User: The target is a HesB family protein from Cytophagales: MKLPLTVTSEALEATRQIIASKQIPKKYGLRIGIRGKGCAGSQQFLLGFDTATEQDHEYTLEGLPVYIDKAHLMYVIGLELAYETDDEGNQGFTFNNPKG

The starting minibinder is: GRYRIELPNQGIDAGELMKAVLRSELVEAGVDKEEAERVIDEIFDEMEKREGEGVSPWYQVALEAESPEEFIKLVKEELEKLR

Computed backbone of the complex, before any changes:
Amino acid sequence: MKLPLTVTSEALEATRQIIASKQIPKKYGLRIGIRGKGCAGSQQFLLGFDTATEQDHEYTLEGLPVYIDKAHLMYVIGLELAYETDDEGNQGFTFNNPKG
Amino acid sequence: GRYRIELPNQGIDAGELMKAVLRSELVEAGVDKEEAERVIDEIFDEMEKREGEGVSPWYQVALEAESPEEFIKLVKEELEKLR
């Protein structure tokens, strides 16, 4: 199954480092999706570790399981998951439009 | 059991970002700009209501598409039915 978004090498490496440091069990994969609307109607990207459900599309990225809830796919399809350093030196995951 | 470990990420509006991205993709693929806007708005509106009744062809496109290329293809197919 082809992953519906791009994950940069930096984001994959950061994910692997976090898996190792938090000792995430092998049955967990990277969950990519959204959190429902909260206060003020904002939808936030959800990135984390979770086990698969029947509602997920399941993917494998270089040995890493990736789960995307079918209802969330349209919110992330075609984006780029990156791990970036901002102007203040803070590092974190970002979701980008790869076309700019 | 089910448990989730969340990772911090940017705090932007995911729905608004994705609507803009998909509208642009459709226009680049030759869909009329006004049609692209209506289709994307309807798809996301149906997804937000969810549920339930998924009877709209646009909601079905959202459920079936598994890649950006497939999404564009399915939207174009649905638009052809309306001609």

No binder here has been made or tested; structures and binding effects alike are predictions.

Rate the binder substitutions E28R/E48D as positive, negative, or null for affinity.

Advisor: Null, most likely, so the starting design remains the current lead. Both glutamates lose salt bridges, to target K99 and K37 respectively, and binder R28 puts a like charge near K99. Those bridges seem dispensable here.

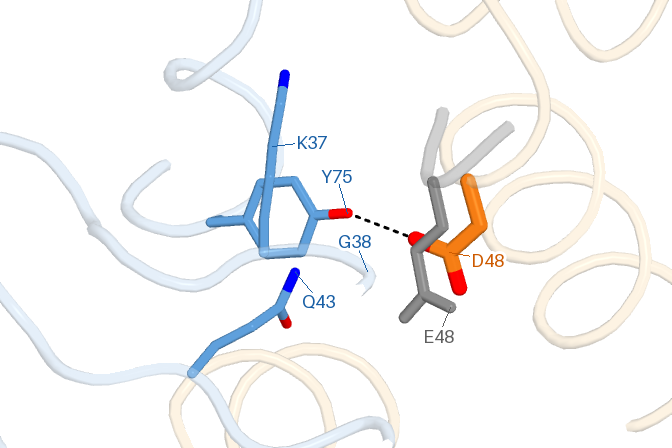
E48D near target K37, Q43 and Y75, with the old side chain gray, the new one orange and target residues blue. Throughout, dashed lines are the polar contacts of just the one model drawn; the text goes by what most predictions agree on, which may be fewer bonds.

User: Is it true that E6D/M18R would leave binding unaffected?

Advisor: No, predicted binding drops sharply. Binder E6 pairs with target R35, and M18 rests against target Y75, V76, I77 and L79. The candidate cannot be placed reliably, though a charge plausibly suits that hydrophobic patch poorly.

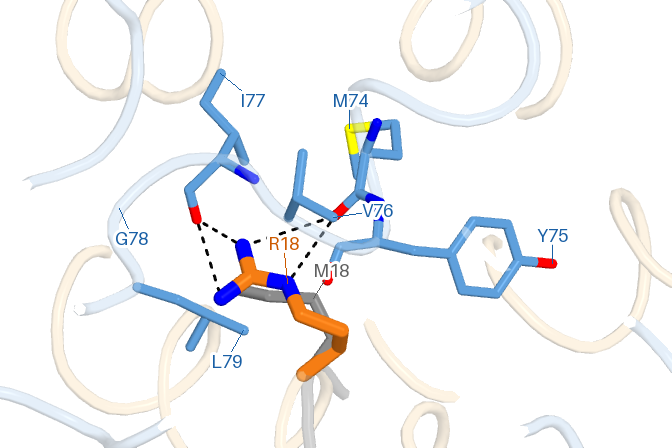
M18R near target Y75, V76, I77 and L79.

User: Is A14I/M47A deleterious to binding?

Advisor: Yes, severely so in the prediction, which finds no dependable binding mode. Binder A14 sits against target Q43 and F45, where isoleucine may not fit. Shortening binder M47 would remove a side chain touching target M74 and Y75.

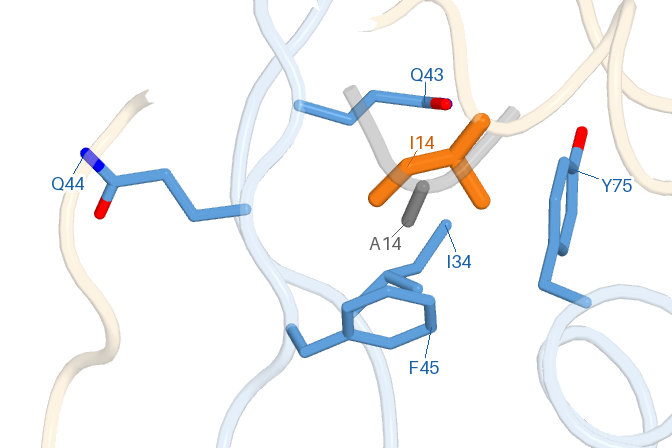
A14I near target Q43, Q44 and F45.

User: Verdict on P8L/K73R?

Advisor: Predicted to be beneficial, and it becomes the current lead. Binder P8 only grazes target F93. Leucine, which has the backbone NH proline lacks, makes a backbone hydrogen bond with F93 and contacts target E84, D86, N90, G92 and T94. Binder position 73 has no lasting contact either way, so L8 is the likelier contributor, though it is not isolated.

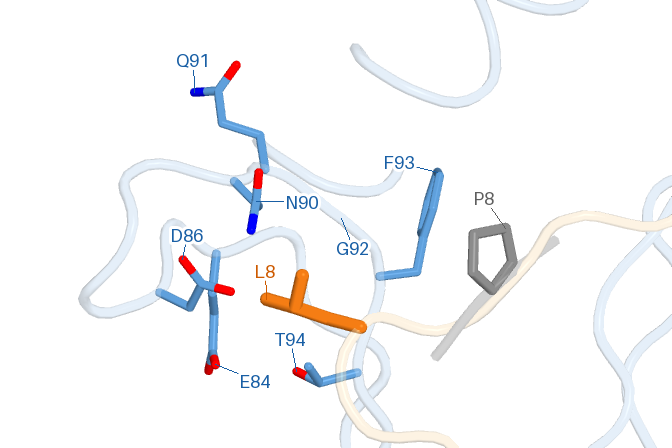
P8L near target E84, G92 and F93, with the old binder superimposed on the new pose.

User: How would you rate I5V/L8F for affinity?

Advisor: Strongly negative, most likely. Binder I5 touches target I18, L47, G48, F49 and F93; the smaller valine keeps only F49 and loses the backbone bond to L47. Binder F8 moves toward target F45 and F95, giving up its backbone bond to F93.

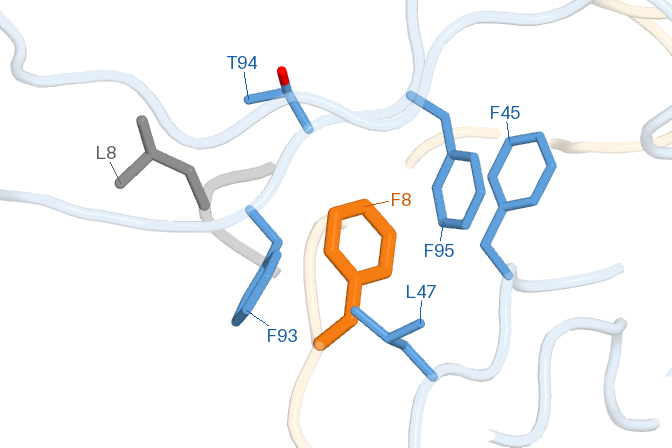
L8F near target F45, F93 and F95, with the old binder superimposed on the new pose.

User: Would I12M/E25D leave binding unaffected?

Advisor: No, computed binding rises, and this becomes the current lead. Binder position 12 still touches target F45, and position 25 keeps its salt bridge to target K99. The contacts do not explain the gain.

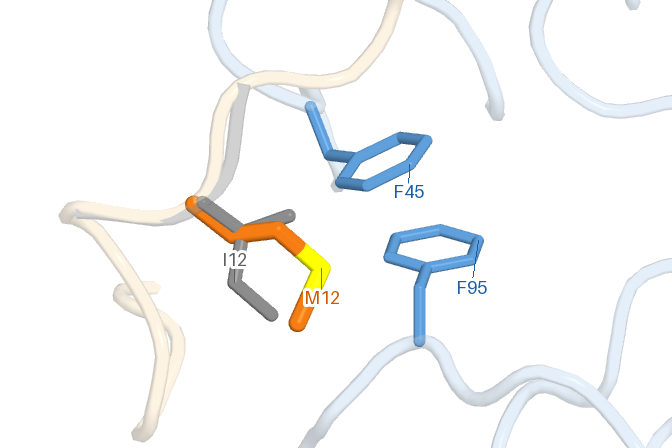
I12M near target F45 and F95.

User: Is L8E/V21A deleterious?

Advisor: Yes, it is predicted to be highly deleterious, with no trustworthy pose. Glutamate in place of binder L8 could be repelled by target E84, while alanine may not reach target N97 as V21 does.

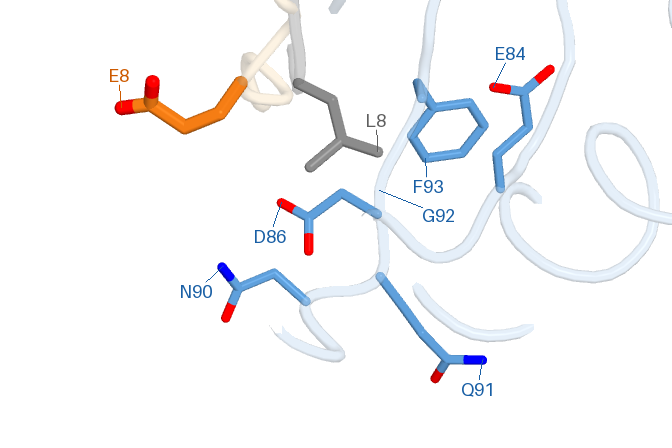
L8E near target E84, N90 and F93, with the candidate superimposed on the earlier pose.

User: Verdict on L8D/M18R?

Advisor: Very detrimental, as modelled. Binder D8 keeps the backbone bond to target F93 but packs against only G92. R18 hydrogen bonds to the backbone of target M74 and Y75, yet loses V76, I77 and L79. The new bonds apparently cannot make up for the lost packing.

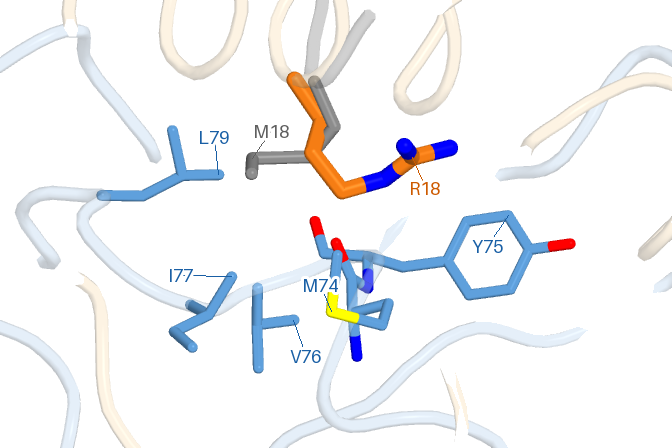
M18R near target M74, Y75 and L79.

User: Rate R4E/E66K as positive, negative, or null.

Advisor: Most likely negative, by a wide margin. Binder E4 turns a like-charge encounter with target R35 into a salt bridge, which looks helpful. Binder position 66 loses target H57 and M18 loses target V76, but this hardly explains so large a drop.

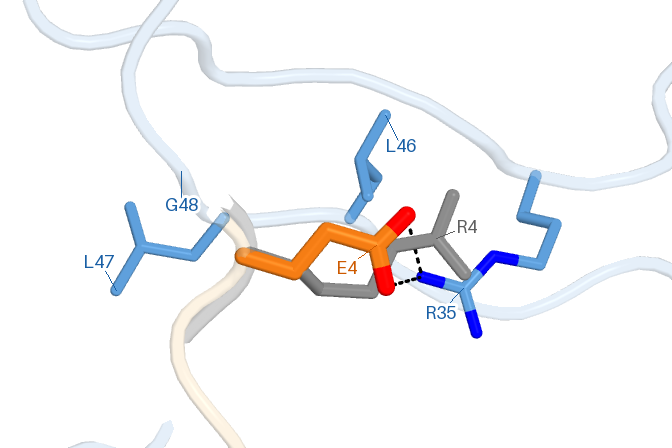
R4E near target R35 and L46.

User: Is it true that L7W/M18F would leave binding unchanged?

Advisor: No, expected binding falls steeply, and the pose is uncertain. Binder L7 nestles among target F45, L47, F93 and F95, while M18 lies against the target's Y75 patch. Bulky, rigid rings may overfill either site.

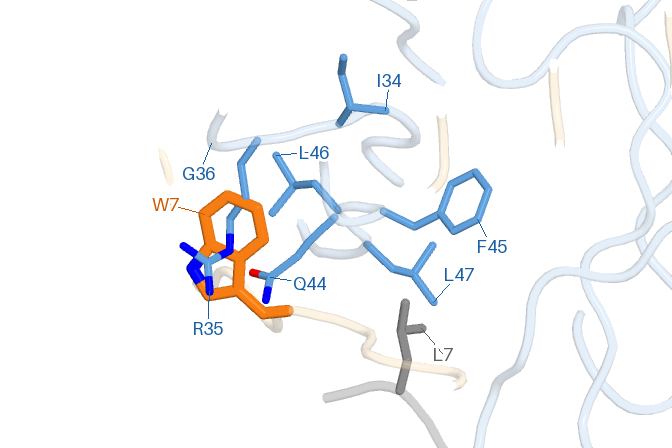
L7W near target F45 and L47, with the candidate superimposed on the earlier pose.

User: Is Y3W/A62V deleterious to binding?

Advisor: Yes, the predicted loss is large. Binder W3 keeps target P25, Y28 and the backbone bond to F49, but loses tyrosine's packing against I24 and F49, suggesting a poorer fit. Binder position 62 touches target M74 either way.

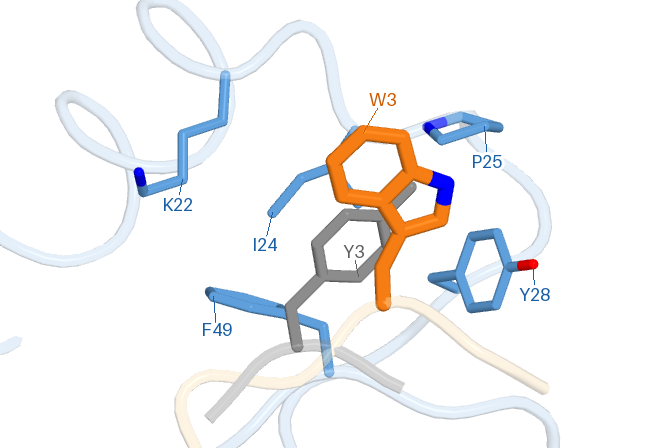
Y3W near target I24, P25, Y28 and F49.

User: Verdict on M12Y/A62I?

Advisor: Predicted to be strongly detrimental. Binder Y12 leaves target F45 and only brushes F95, while I62 scarcely reaches target M74. Binder Y3 also loses its backbone bond to target F49, so the added bulk may unsettle the wider interface.

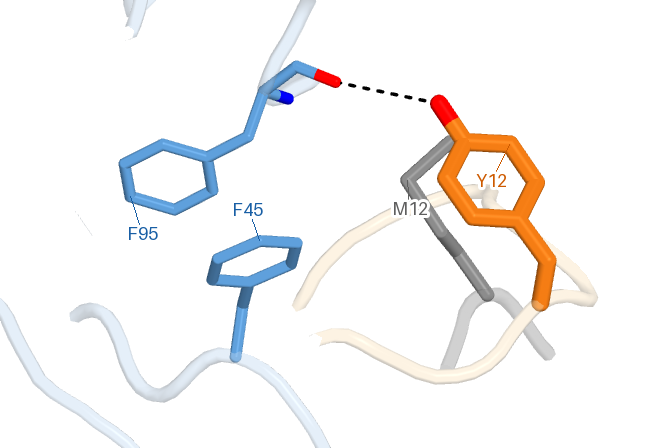
M12Y near target F45 and F95.

User: Is N9Y/E66Q positive, negative, or null for affinity?

Advisor: Very negative, most likely. Binder position 9 trades hydrogen bonds with target T94 and F95 for one to F93 and packing against F45 and F95. Position 66 moves from target H57 to M1. Binder I5 loses packing against target L47 and G48, which may outweigh the new contacts.

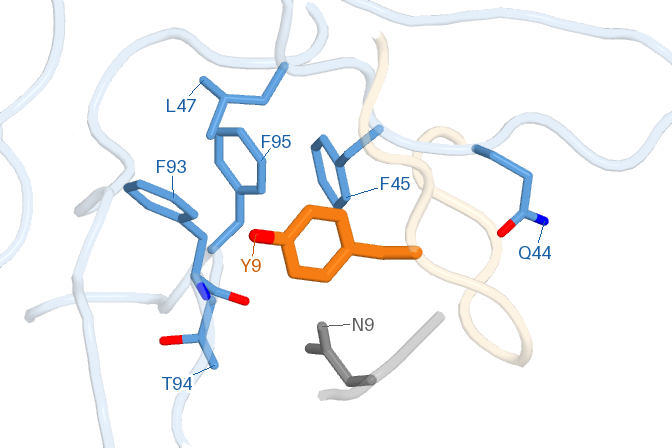
N9Y near target F45, T94 and F95, with the old binder superimposed on the new pose.

User: Would binding be unaffected by M18Q/D25Y?

Advisor: No, predicted binding rises, making this the current lead. Binder Q18 keeps methionine's contacts with target Y75, V76 and L79 and adds hydrogen bonds to the backbone of M74 and I77. Y25 exchanges the salt bridge with target K99 for packing against K99 and G78, plus a hydrogen bond to G78's backbone. Neutral side chains that both pack and hydrogen bond seem to suit this region.

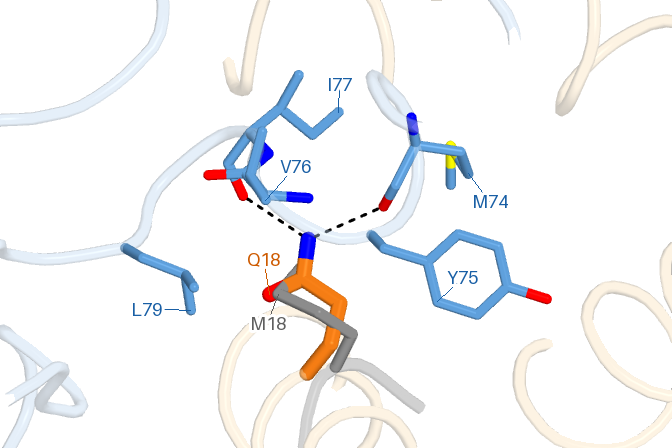
M18Q near target M74, Y75, I77 and L79.

User: Is L8F/Y25K deleterious?

Advisor: Yes, modelled binding weakens. Binder F8 again shifts toward target F45 and loses the F93 backbone bond. K25 still touches target G78, but without tyrosine's hydrogen bond or its contact with target K99, which may repel it.

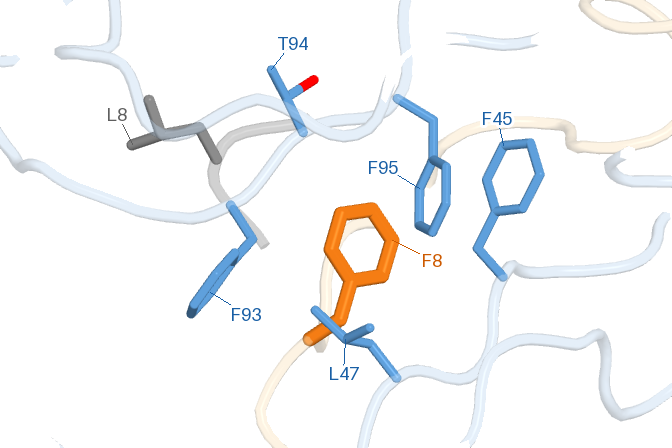
L8F near target F45, L47 and F93, with the old binder superimposed on the new pose.

User: Verdict on L8E/Q18K?

Advisor: Severely detrimental in the prediction, and the pose shifts. Binder E8 retains only a glancing contact with target F93. K18 hydrogen bonds to target Q43 instead of M74 and I77, and packs against Y75 alone. Charge again seems ill suited to these positions.

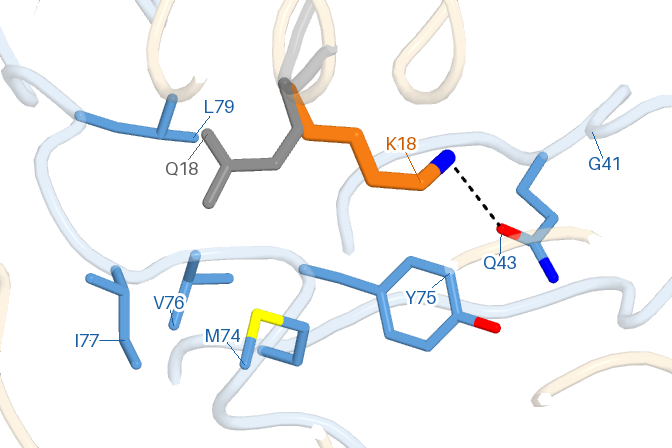
Q18K near target Q43, M74, Y75 and I77.

User: Rate R2P/P68F for affinity.

Advisor: Negative, most likely. Proline at binder position 2 keeps target Y28 but loses the backbone bond to F49. F68 adds target I77 to its G78 contact, while binder L22 loses I77 and Q18 loses target V76 and L79, so the ring may displace its neighbours.

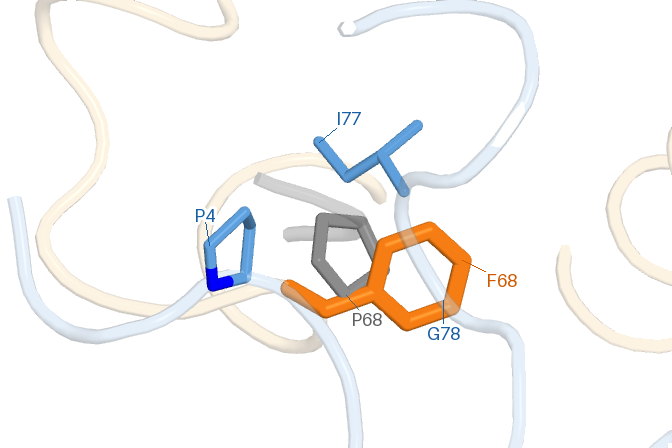
P68F near target P4, I77 and G78.

User: Is it true that L22M/P68Y would leave binding unaffected?

Advisor: No, computed binding drops greatly. Binder M22 gives up target I77 and only skims M74. Y68 reaches I77, and binder Q18 again loses target V76 and L79, consistent with a ring crowding this loop.

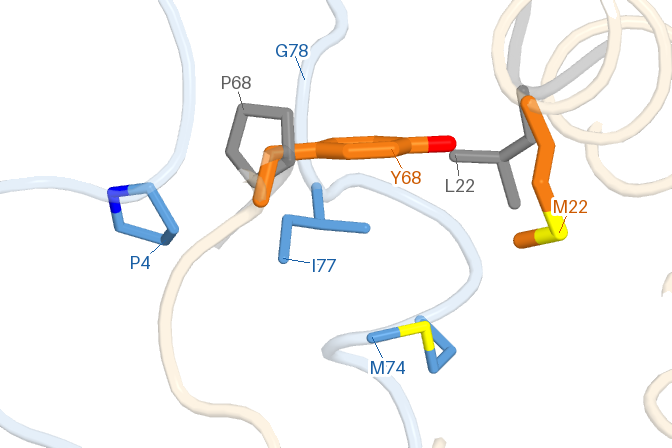
L22M/P68Y near target M74, I77 and G78.

User: Which design is best overall?

Advisor: The one carrying P8L/I12M/M18Q/E25Y/K73R, which is predicted to bind far better than the start and has a confidently modelled interface: GRYRIELLNQGMDAGELQKAVLRSYLVEAGVDKEEAERVIDEIFDEMEKREGEGVSPWYQVALEAESPEEFIRLVKEELEKLR

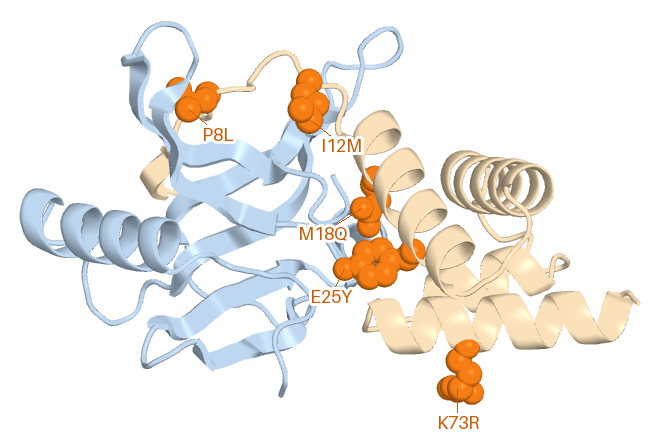
The final complex, with the target pale blue, the binder pale orange and side chains that differ from the start as orange spheres.

User: What does this target want from a binder?

Advisor: The predictions favor backbone pairing supported by closely fitted side chains. Binder R2, Y3 and I5 pair with the target strand at F49 and L47, and binder L8 pairs with target F93. Tyrosine suits binder position 3, aliphatic side chains suit 5, 7 and 8, and a flexible M12 and small A14 cover target F45.

Along target M74 to L79, they favor neutral hydrogen bond donors that also pack, binder Q18 and Y25, surrounded by hydrophobic L22, F44, M47 and F71.

They disfavor charge at binder positions 8 and 18, trimming I5, proline at 2, and new or larger rings at 3, 7, 8, 9, 12, 18 and 68. Salt bridges are a poor guide to the outcome. Because every candidate carries two substitutions, each preference for a single position remains an inference.